Substitutions in a minibinder against a phage tail protein

The target is a phage tail protein, or possibly one domain of it: MKVWARKGELITDLLFKHARQDSDPLEVEFYRLNPHVRGDIFTADTEVQLPELLTVEPTQSVTRSWD

The starting binder: GAEVVLAMTDEEFVALMRAPDTSAPGKYMTKEFFDEQSIEDLKALIERAGARLKRFNELVGNSEEEDTLMTRNRMRVFLRWAKRALEIKQNQ

A model of the two together, with the target as the first chain:
């Protein structure tokens, strides 16, 4: 899903505004999808690709099934 | 740096996080800000931010007002980024 980010907007505000979620894994995925974005605040108006926030729901569990 | 945020009242910190643009919170809502703080300052920021968020949640309850939700999220992010920065420094 692509959305328009405004200069001066905080990246985590953008994520929360569009998906009501923000987490460390989602932020990491956001930067991976948008290699042109640097820092925590947009320095220019730019179009960005949002992570699939509904499918990246963190369980907060540290237990993994393939240990 | 951290001393400015730590000296704020809870009300001042909430007002900072409620600001309609990012110019004010953007000074403190950057990974660079947290990376520049000592381990001791990060621990203080985490304790204080945790207490501030707990109080905020008690005062606003289950409000779904947009301004309140955005403010709470910024406070949550502040706390999370401080914790992440502390973890990184402790592993260096």
């Amino acid at each position: 899903m692509k959305v328009w980010a405004r200069k001066g907007e905080l990246i985590t505000d953008l994520l929360f505004k569009h998906a009501r979620q923000d987490s460390d894994p989602l932020e990491v995925e956001f930067y991976r999808l948008n290699p042109h974005v640097r820092g925590d605040i947009f320095t220019a108006d730019t179009e960005v690709q949002l992570p699939e926030l509904l499918t990246v729901e963190p369980t907060q569990s540290v237990t993994r099934s393939w240990d | 740096g951290a001393e400015v945020v730590l000296a704020m009242t809870d009300e001042e910190f909430v007002a900072l996080m409620r600001a309609p643009d990012t110019s004010a919170p953007g000074k403190y809502m950057t990974k660079e800000f947290f990376d520049e703080q000592s381990i001791e300052d990060l621990k203080a920021l985490i304790e204080r931010a945790g207490a501030r968020l707990k109080r905020f949640n008690e005062l606003v309850g289950n409000s779904e007002e947009e301004d309140t939700l955005m403010t709470r999220n910024r406070m949550r992010v502040f706390l999370r980024w401080a914790k992440r920065a502390l973890e990184i420094k402790q592993n260096q």

All structures and outcomes here come from computed models of the complex, not from measurements.

Round 1. K31H+N73H is predicted to bind more tightly than the starting design. Binder Asn73, in helix 6, touches only target Phe16. His73 keeps that contact, reaches target Thr12, Asp13 and Asp22, and hydrogen bonds to Asp13 and the Thr12 backbone. In binder helix 4, His31 gives up the lysine's salt bridge to target Asp40 but retains the backbone hydrogen bond. The fuller fit at 73 may help, though the two effects cannot be separated. Both substitutions are carried forward.

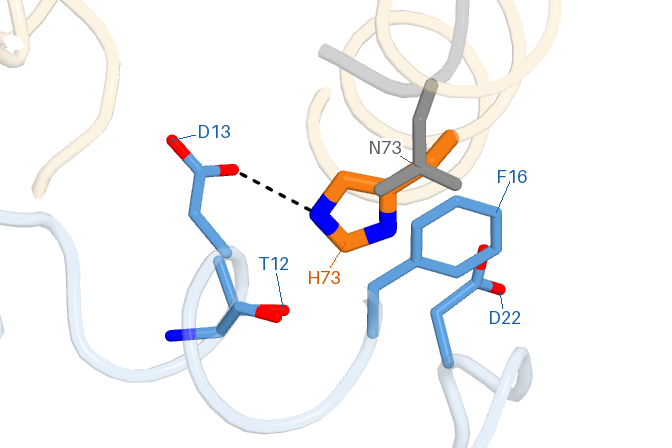
N73H, with the old side chain in gray, the new one in orange and target Thr12, Asp13, Phe16 and Asp22 in blue. Dashes in these pictures mark polar contacts in a single prediction; some don't hold up in repeat predictions, and the text doesn't count them.

Round 2. D21Y+H73D is predicted to destabilize the complex greatly relative to the best design so far, and is dropped. Binder Asp73 loses the histidine's hydrogen bonds and puts a carboxylate near target Asp13 and Asp22, so repulsion is a likely cause. Tyr21, in a binder loop, removes a like charge near target Glu9 but only grazes the surface.

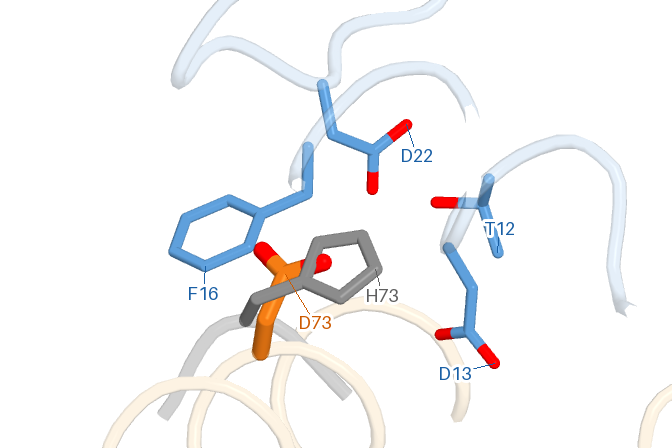
H73D with target Thr12, Asp13, Phe16 and Asp22.

Round 3. E32A+N62D is predicted to be neutral. Binder position 32, in helix 4, only brushes target Asp40 as either glutamate or alanine, and loop position 62 has no persistent partner before or after. Neither substitution is kept.

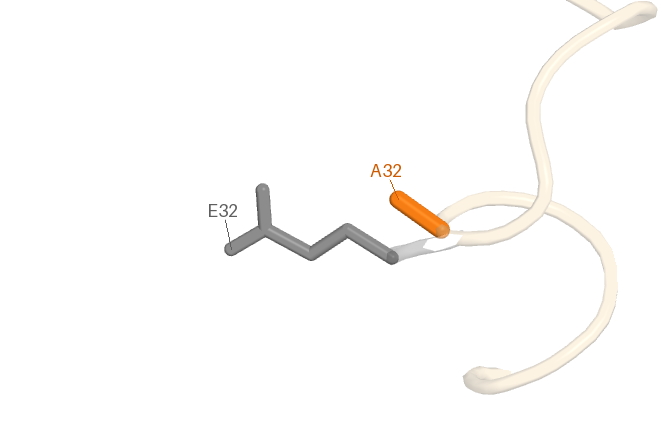
E32A, with no target residue near enough to draw.

Round 4. For A2P+W81F+E87R the predicted effect is positive. In binder helix 6, Phe81 lies against target Thr12 and Glu27 as the tryptophan does, but no longer reaches Asp40. Binder Arg87 forms a salt bridge with target Asp24 where the glutamate has no partner, and position 2 stays out of contact. Elsewhere, binder His31 gains a hydrogen bond to target Glu27, and binder Thr30 meets target Ile41. Reversing a charge beside an acidic patch plausibly helps, but is not tested alone. All three substitutions are carried forward.

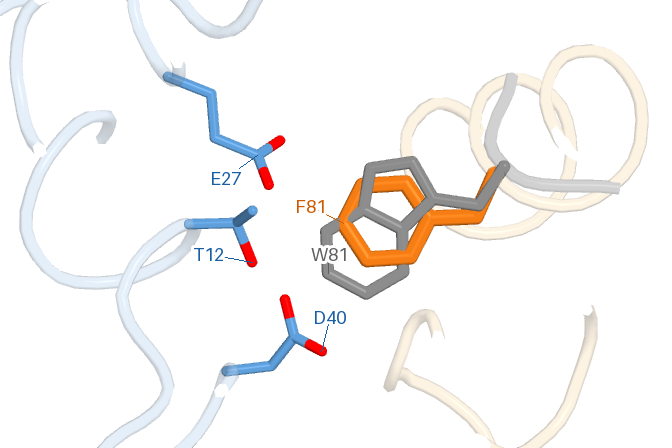
W81F with target Thr12, Glu27 and Asp40.

Round 5. R80S+R84Y is expected to be a weaker binder and is set aside. Binder Arg80, in helix 6, forms salt bridges with target Asp22, Asp24 and Glu27, whereas the short, neutral serine hardly reaches Asp24. Binder Arg84 is only marginally in contact in the best design so far, and Tyr84 finds no partner, so the loss probably comes mostly from position 80.

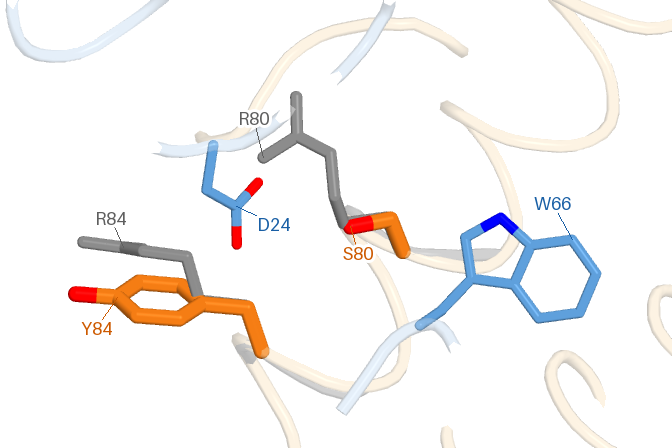
R80S+R84Y with target Asp24 and Trp66, the old binder superposed on the new pose.

Round 6. T22S+A24E leaves predicted binding about the same. In binder helix 3, Thr22 hydrogen bonds to the backbone of target Gly8, while Ser22 bonds instead to target Asp13 and the Leu10 backbone. Binder His73 loses its own bond to Asp13, and position 24 stays off the interface. This looks like an even exchange of polar contacts, and the pair is not retained.

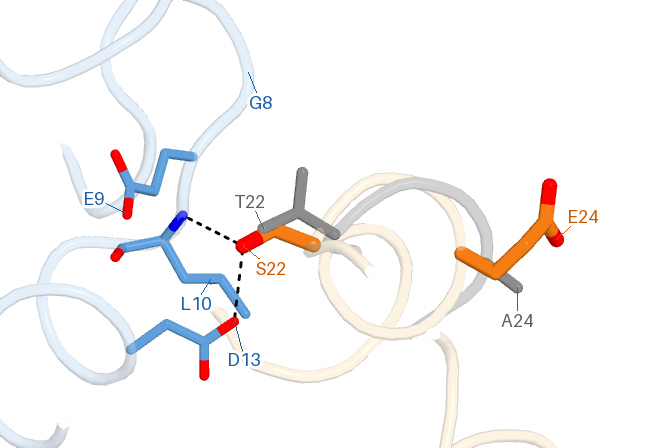
T22S+A24E with target Gly8, Glu9, Leu10 and Asp13.

Round 7. E11D+H73N+F81K is predicted to be deleterious. Back as asparagine, binder residue 73 touches only target Phe16. Binder Lys81 makes salt bridges with target Glu27 and Asp40 but gives up the ring's packing against Thr12 and Glu27, and binder position 11 remains out of contact. The new charge pairs apparently do not repay what is lost at 73 and 81 together, so the best design so far stands.

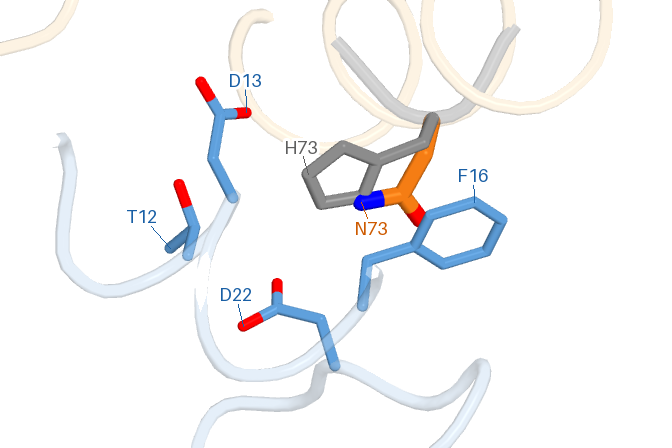
H73N with target Thr12, Asp13, Phe16 and Asp22.

Round 8. N62R+R80K is predicted to bind more weakly and is dropped. Binder Lys80 keeps the salt bridge to target Asp24 and hydrogen bonds to the Asp22 backbone, but loses the bridges to Asp22 and Glu27. Binder His31 and Phe81 also let go of Glu27. Since loop position 62 still contacts nothing, the likely lesson is that charge alone is insufficient at 80: arginine's broad guanidinium can span carboxylates that a single amino group cannot.

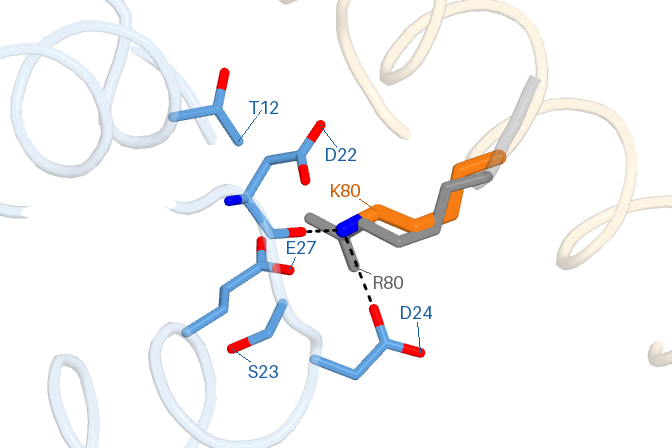
R80K with target Thr12, Asp22, Ser23, Asp24 and Glu27.

Round 9. With E66R+R80K the predicted effect is strongly negative. Binder Lys80 behaves as in round 8, so the larger drop points to position 66 in helix 6. There Glu66 pairs with target Arg20, while Arg66 carries the same charge as that partner and makes no lasting contact. Neither substitution is kept.

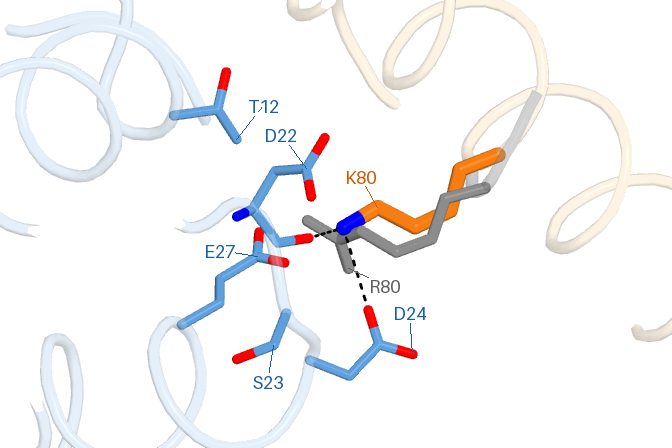
R80K beside target Thr12, Asp22, Ser23, Asp24 and Glu27.

Round 10. H31Y+L69W+R80T is expected to be a far weaker binder and is discarded. The variant cannot be placed reliably on the target, so only the old contacts can guide us. Threonine could not reproduce the salt bridges of binder Arg80. The larger rings might also crowd the places where binder His31 meets target Glu27 and Asp40, and where binder Leu69, in helix 6, meets target Phe16.

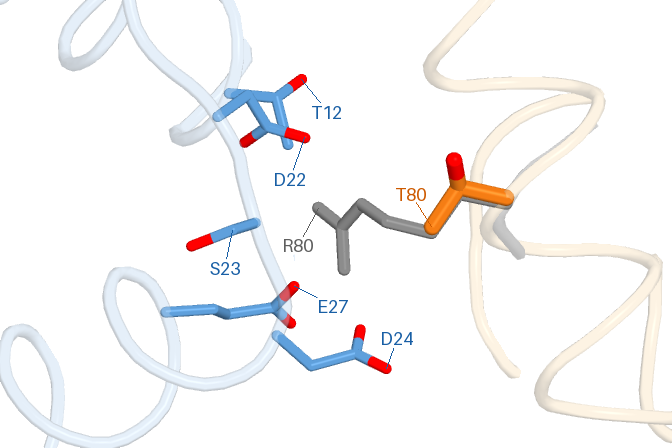
R80T superposed on the earlier design's pose, with target Thr12, Asp22, Ser23, Asp24 and Glu27.

Round 11. T30S+H73Y is predicted to destabilize the complex severely. Binder Tyr73 still lies against target Thr12, Phe16 and Asp22 and hydrogen bonds to the Thr12 and Gln21 backbones, though the bond to Asp13 is gone. In a binder loop, Ser30 keeps target Asp40 but loses Ile41. These modest changes do not explain so large a drop, although tyrosine may be too bulky here. The pair is dropped.

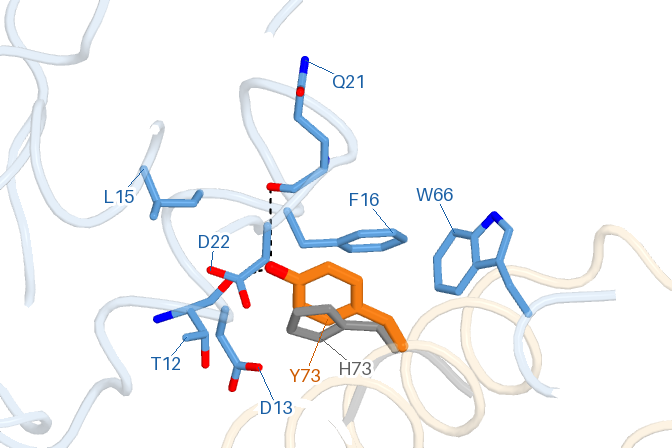
H73Y with target Thr12, Asp13, Phe16, Gln21 and Asp22 among those drawn, the old binder superposed on the new pose.

Round 12. T30I+H73T is predicted to be roughly neutral and is not adopted. Binder Ile30 touches target Asp40 and Ile41, as Thr30 does. Binder Thr73 keeps only target Phe16, while binder Met70 picks up target Asp13. The contacts do not account well for this tolerance. Either the histidine's hydrogen bonds are worth less than they appear, or Ile30 and Met70 compensate.

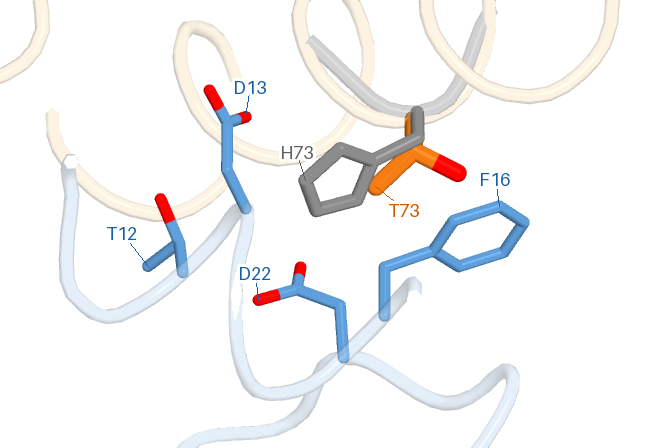
H73T with target Thr12, Asp13, Phe16 and Asp22.

Round 13. T22D+L69S+H73K is predicted to bind much more weakly, with no trustworthy model of the new contacts. Serine would probably forfeit the hydrophobic contact between binder Leu69 and target Phe16. On the binder, Asp22 would also bring a negative charge near target Glu9, and Lys73 would replace a compact ring with a long, flexible chain. Any of these could contribute, and none is kept.

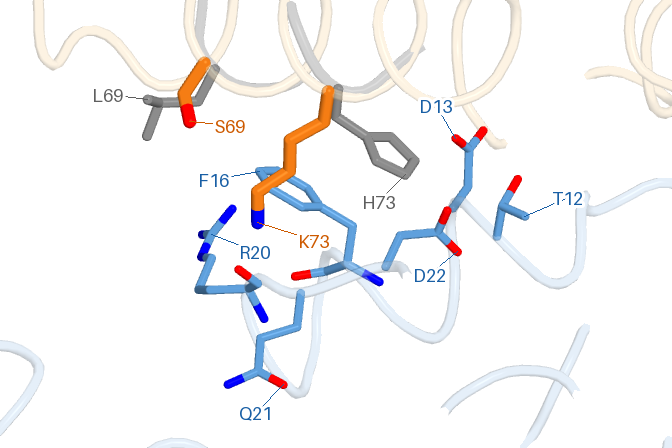
H73K+L69S superposed on the earlier design's pose, with target Thr12, Asp13, Phe16, Arg20, Gln21 and Asp22.

Round 14. For T22V+H73T+R74K the predicted effect is strongly negative, and the binding mode is uncertain. Valine lacks the hydroxyl of binder Thr22, which bonds to the target Gly8 backbone, and lysine may not reproduce the salt bridge from binder Arg74, in helix 6, to target Asp13. Because Thr73 is tolerated in round 12, albeit alongside Ile30, suspicion falls more on positions 22 and 74. The best design so far is unchanged.

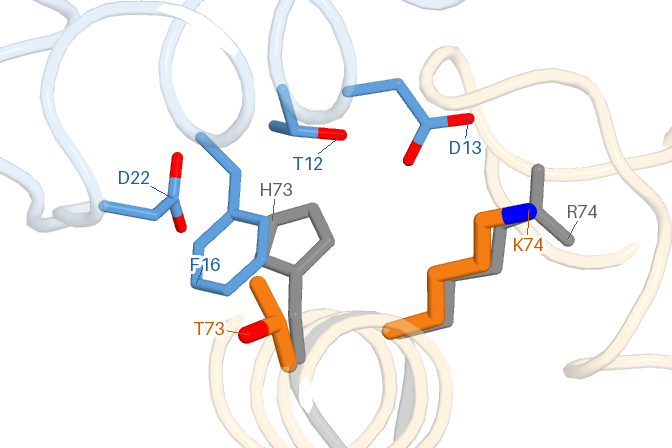
H73T+R74K superposed on the earlier design's pose, with target Thr12, Asp13, Phe16 and Asp22.

Round 15. H73L+R80Q is predicted to be highly deleterious and is discarded. No dependable pose emerges, but a leucine side chain cannot make the hydrogen bonds of binder His73, and neutral glutamine cannot form salt bridges with target Asp22, Asp24 and Glu27. The result agrees with the other replacements of binder Arg80, although the leucine's share is unknown.

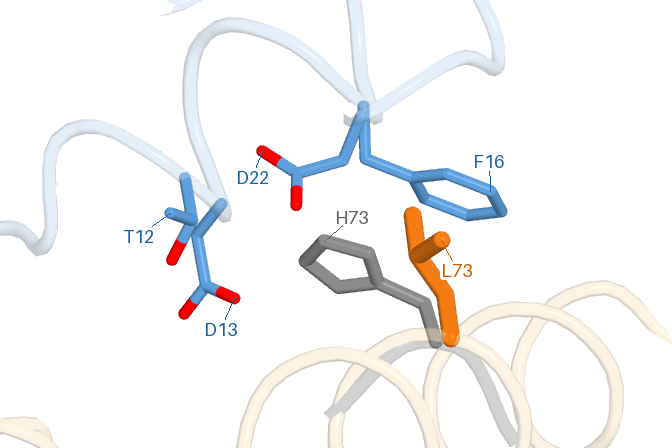
H73L superposed on the earlier design's pose, with target Thr12, Asp13, Phe16 and Asp22.

Round 16. E64D+R74N is expected to be a much weaker binder, again without a reliable placement. Binder Glu64 sits in a loop with no regular target contact, and aspartate preserves its charge. The likelier cause is therefore position 74, where a short, neutral asparagine cannot replace the arginine's salt bridge to target Asp13. Both substitutions are dropped.

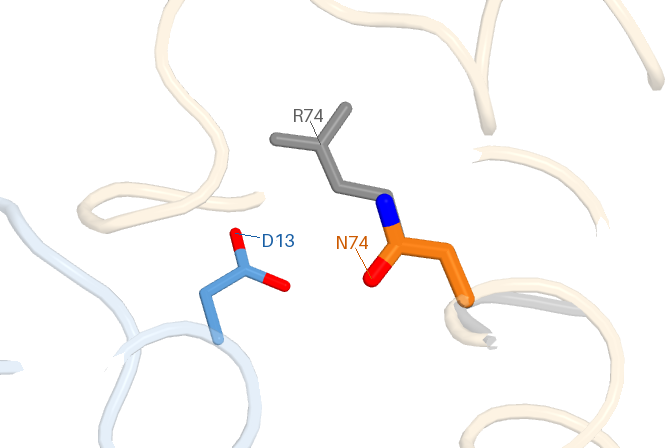
R74N superposed on the earlier design's pose, with target Asp13.

Round 17. E64R+V77G is predicted to destabilize the complex and is not kept. Binder Val77 rests against target Thr12 and Asp22. Glycine loses both contacts and may also loosen helix 6, while position 64 stays clear of the target. Binder Arg84 gains salt bridges to target Asp24 and Glu27, apparently too little to compensate, and binder His31 loses its hold on Glu27.

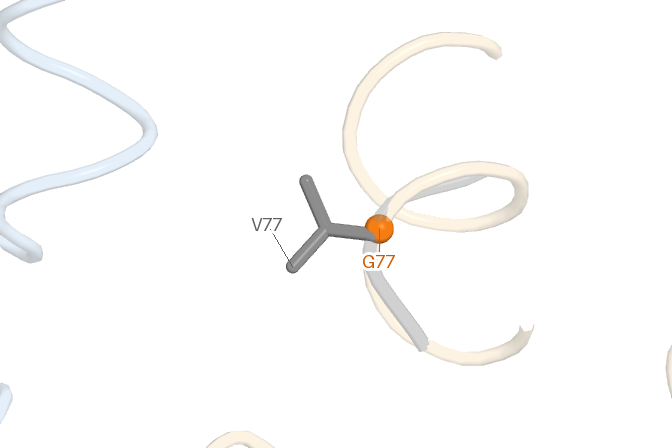
V77G, with the old binder superposed on the new pose and no target residue near enough to draw.

Round 18. T22I+H31N+E32N has a negative predicted effect. Binder Ile22 still touches target Gly8 and Leu10 but loses the hydrogen bond to the Gly8 backbone. Binder Asn31 adds a hydrogen bond to target Asp40 while giving up Glu27, and binder Asn32 loses only a glancing contact. The changes at 22 and 31 are both plausible causes, and the set is dropped.

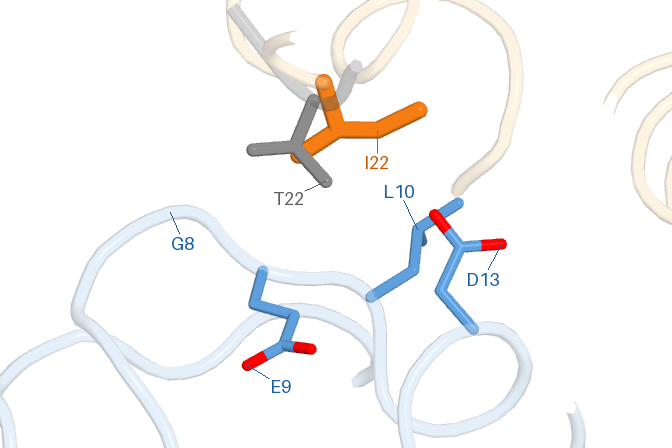
T22I with target Gly8, Glu9, Leu10 and Asp13.

Round 19. P25L+G26F is predicted to stabilize the complex. In binder helix 3, Pro25 has no lasting target contact and Gly26 only skims target Leu10 and Ile41. Now Leu25 lies against Leu10, and Phe26 covers target Gly8 and Ile41. Burying more nonpolar surface is the likely benefit, and replacing proline and glycine may also steady the helix. Both substitutions are kept, with their separate contributions unresolved.

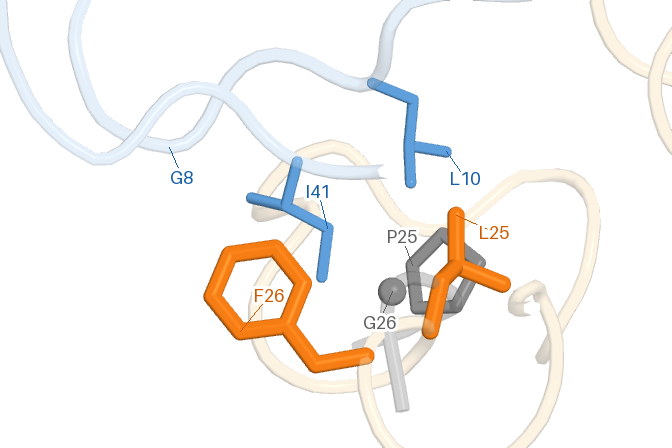
P25L+G26F with target Gly8, Leu10 and Ile41.

The best design overall carries A2P+P25L+G26F+K31H+N73H+W81F+E87R, from rounds 1, 4 and 19. Its interface is modelled with confidence, and it is predicted to bind far more tightly than the starting design.

Its sequence: GPEVVLAMTDEEFVALMRAPDTSALFKYMTHEFFDEQSIEDLKALIERAGARLKRFNELVGNSEEEDTLMTRHRMRVFLRFAKRALRIKQNQ

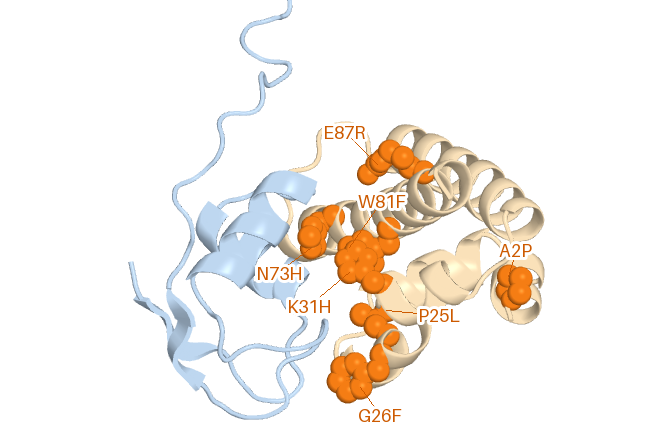
The whole final complex, with the target in pale blue, the binder in pale orange and the side chains that differ from the start as orange spheres.

The predictions favor a binder whose helix 6 matches the target's charges. They point to arginine at 80 for target Asp22, Asp24 and Glu27, arginine at 74 for target Asp13, and glutamate at 66 for target Arg20, with arginine at 87 a plausible addition beside target Asp24. Between these charges they favor close packing: binder Leu69 and Met70 on target Phe16, and binder Val77 and Phe81 on target Thr12. Histidine suits binder position 73, though threonine is tolerated together with Ile30.

Outside that helix, the models favor substantial hydrophobic side chains at binder positions 25 and 26, joining Met29 over the target patch of Gly8, Leu10 and Ile41. They are also consistent with a small hydroxyl side chain at binder position 22, and with histidine at 31 reaching target Glu27 and Asp40.

The things to avoid, inferred from substitutions made in combination, are replacing binder Arg74 or Arg80 even with lysine, reversing the charge at 66, putting an acid or a bulky tyrosine at 73, and stripping the nonpolar side chains from 69, 77 or 81.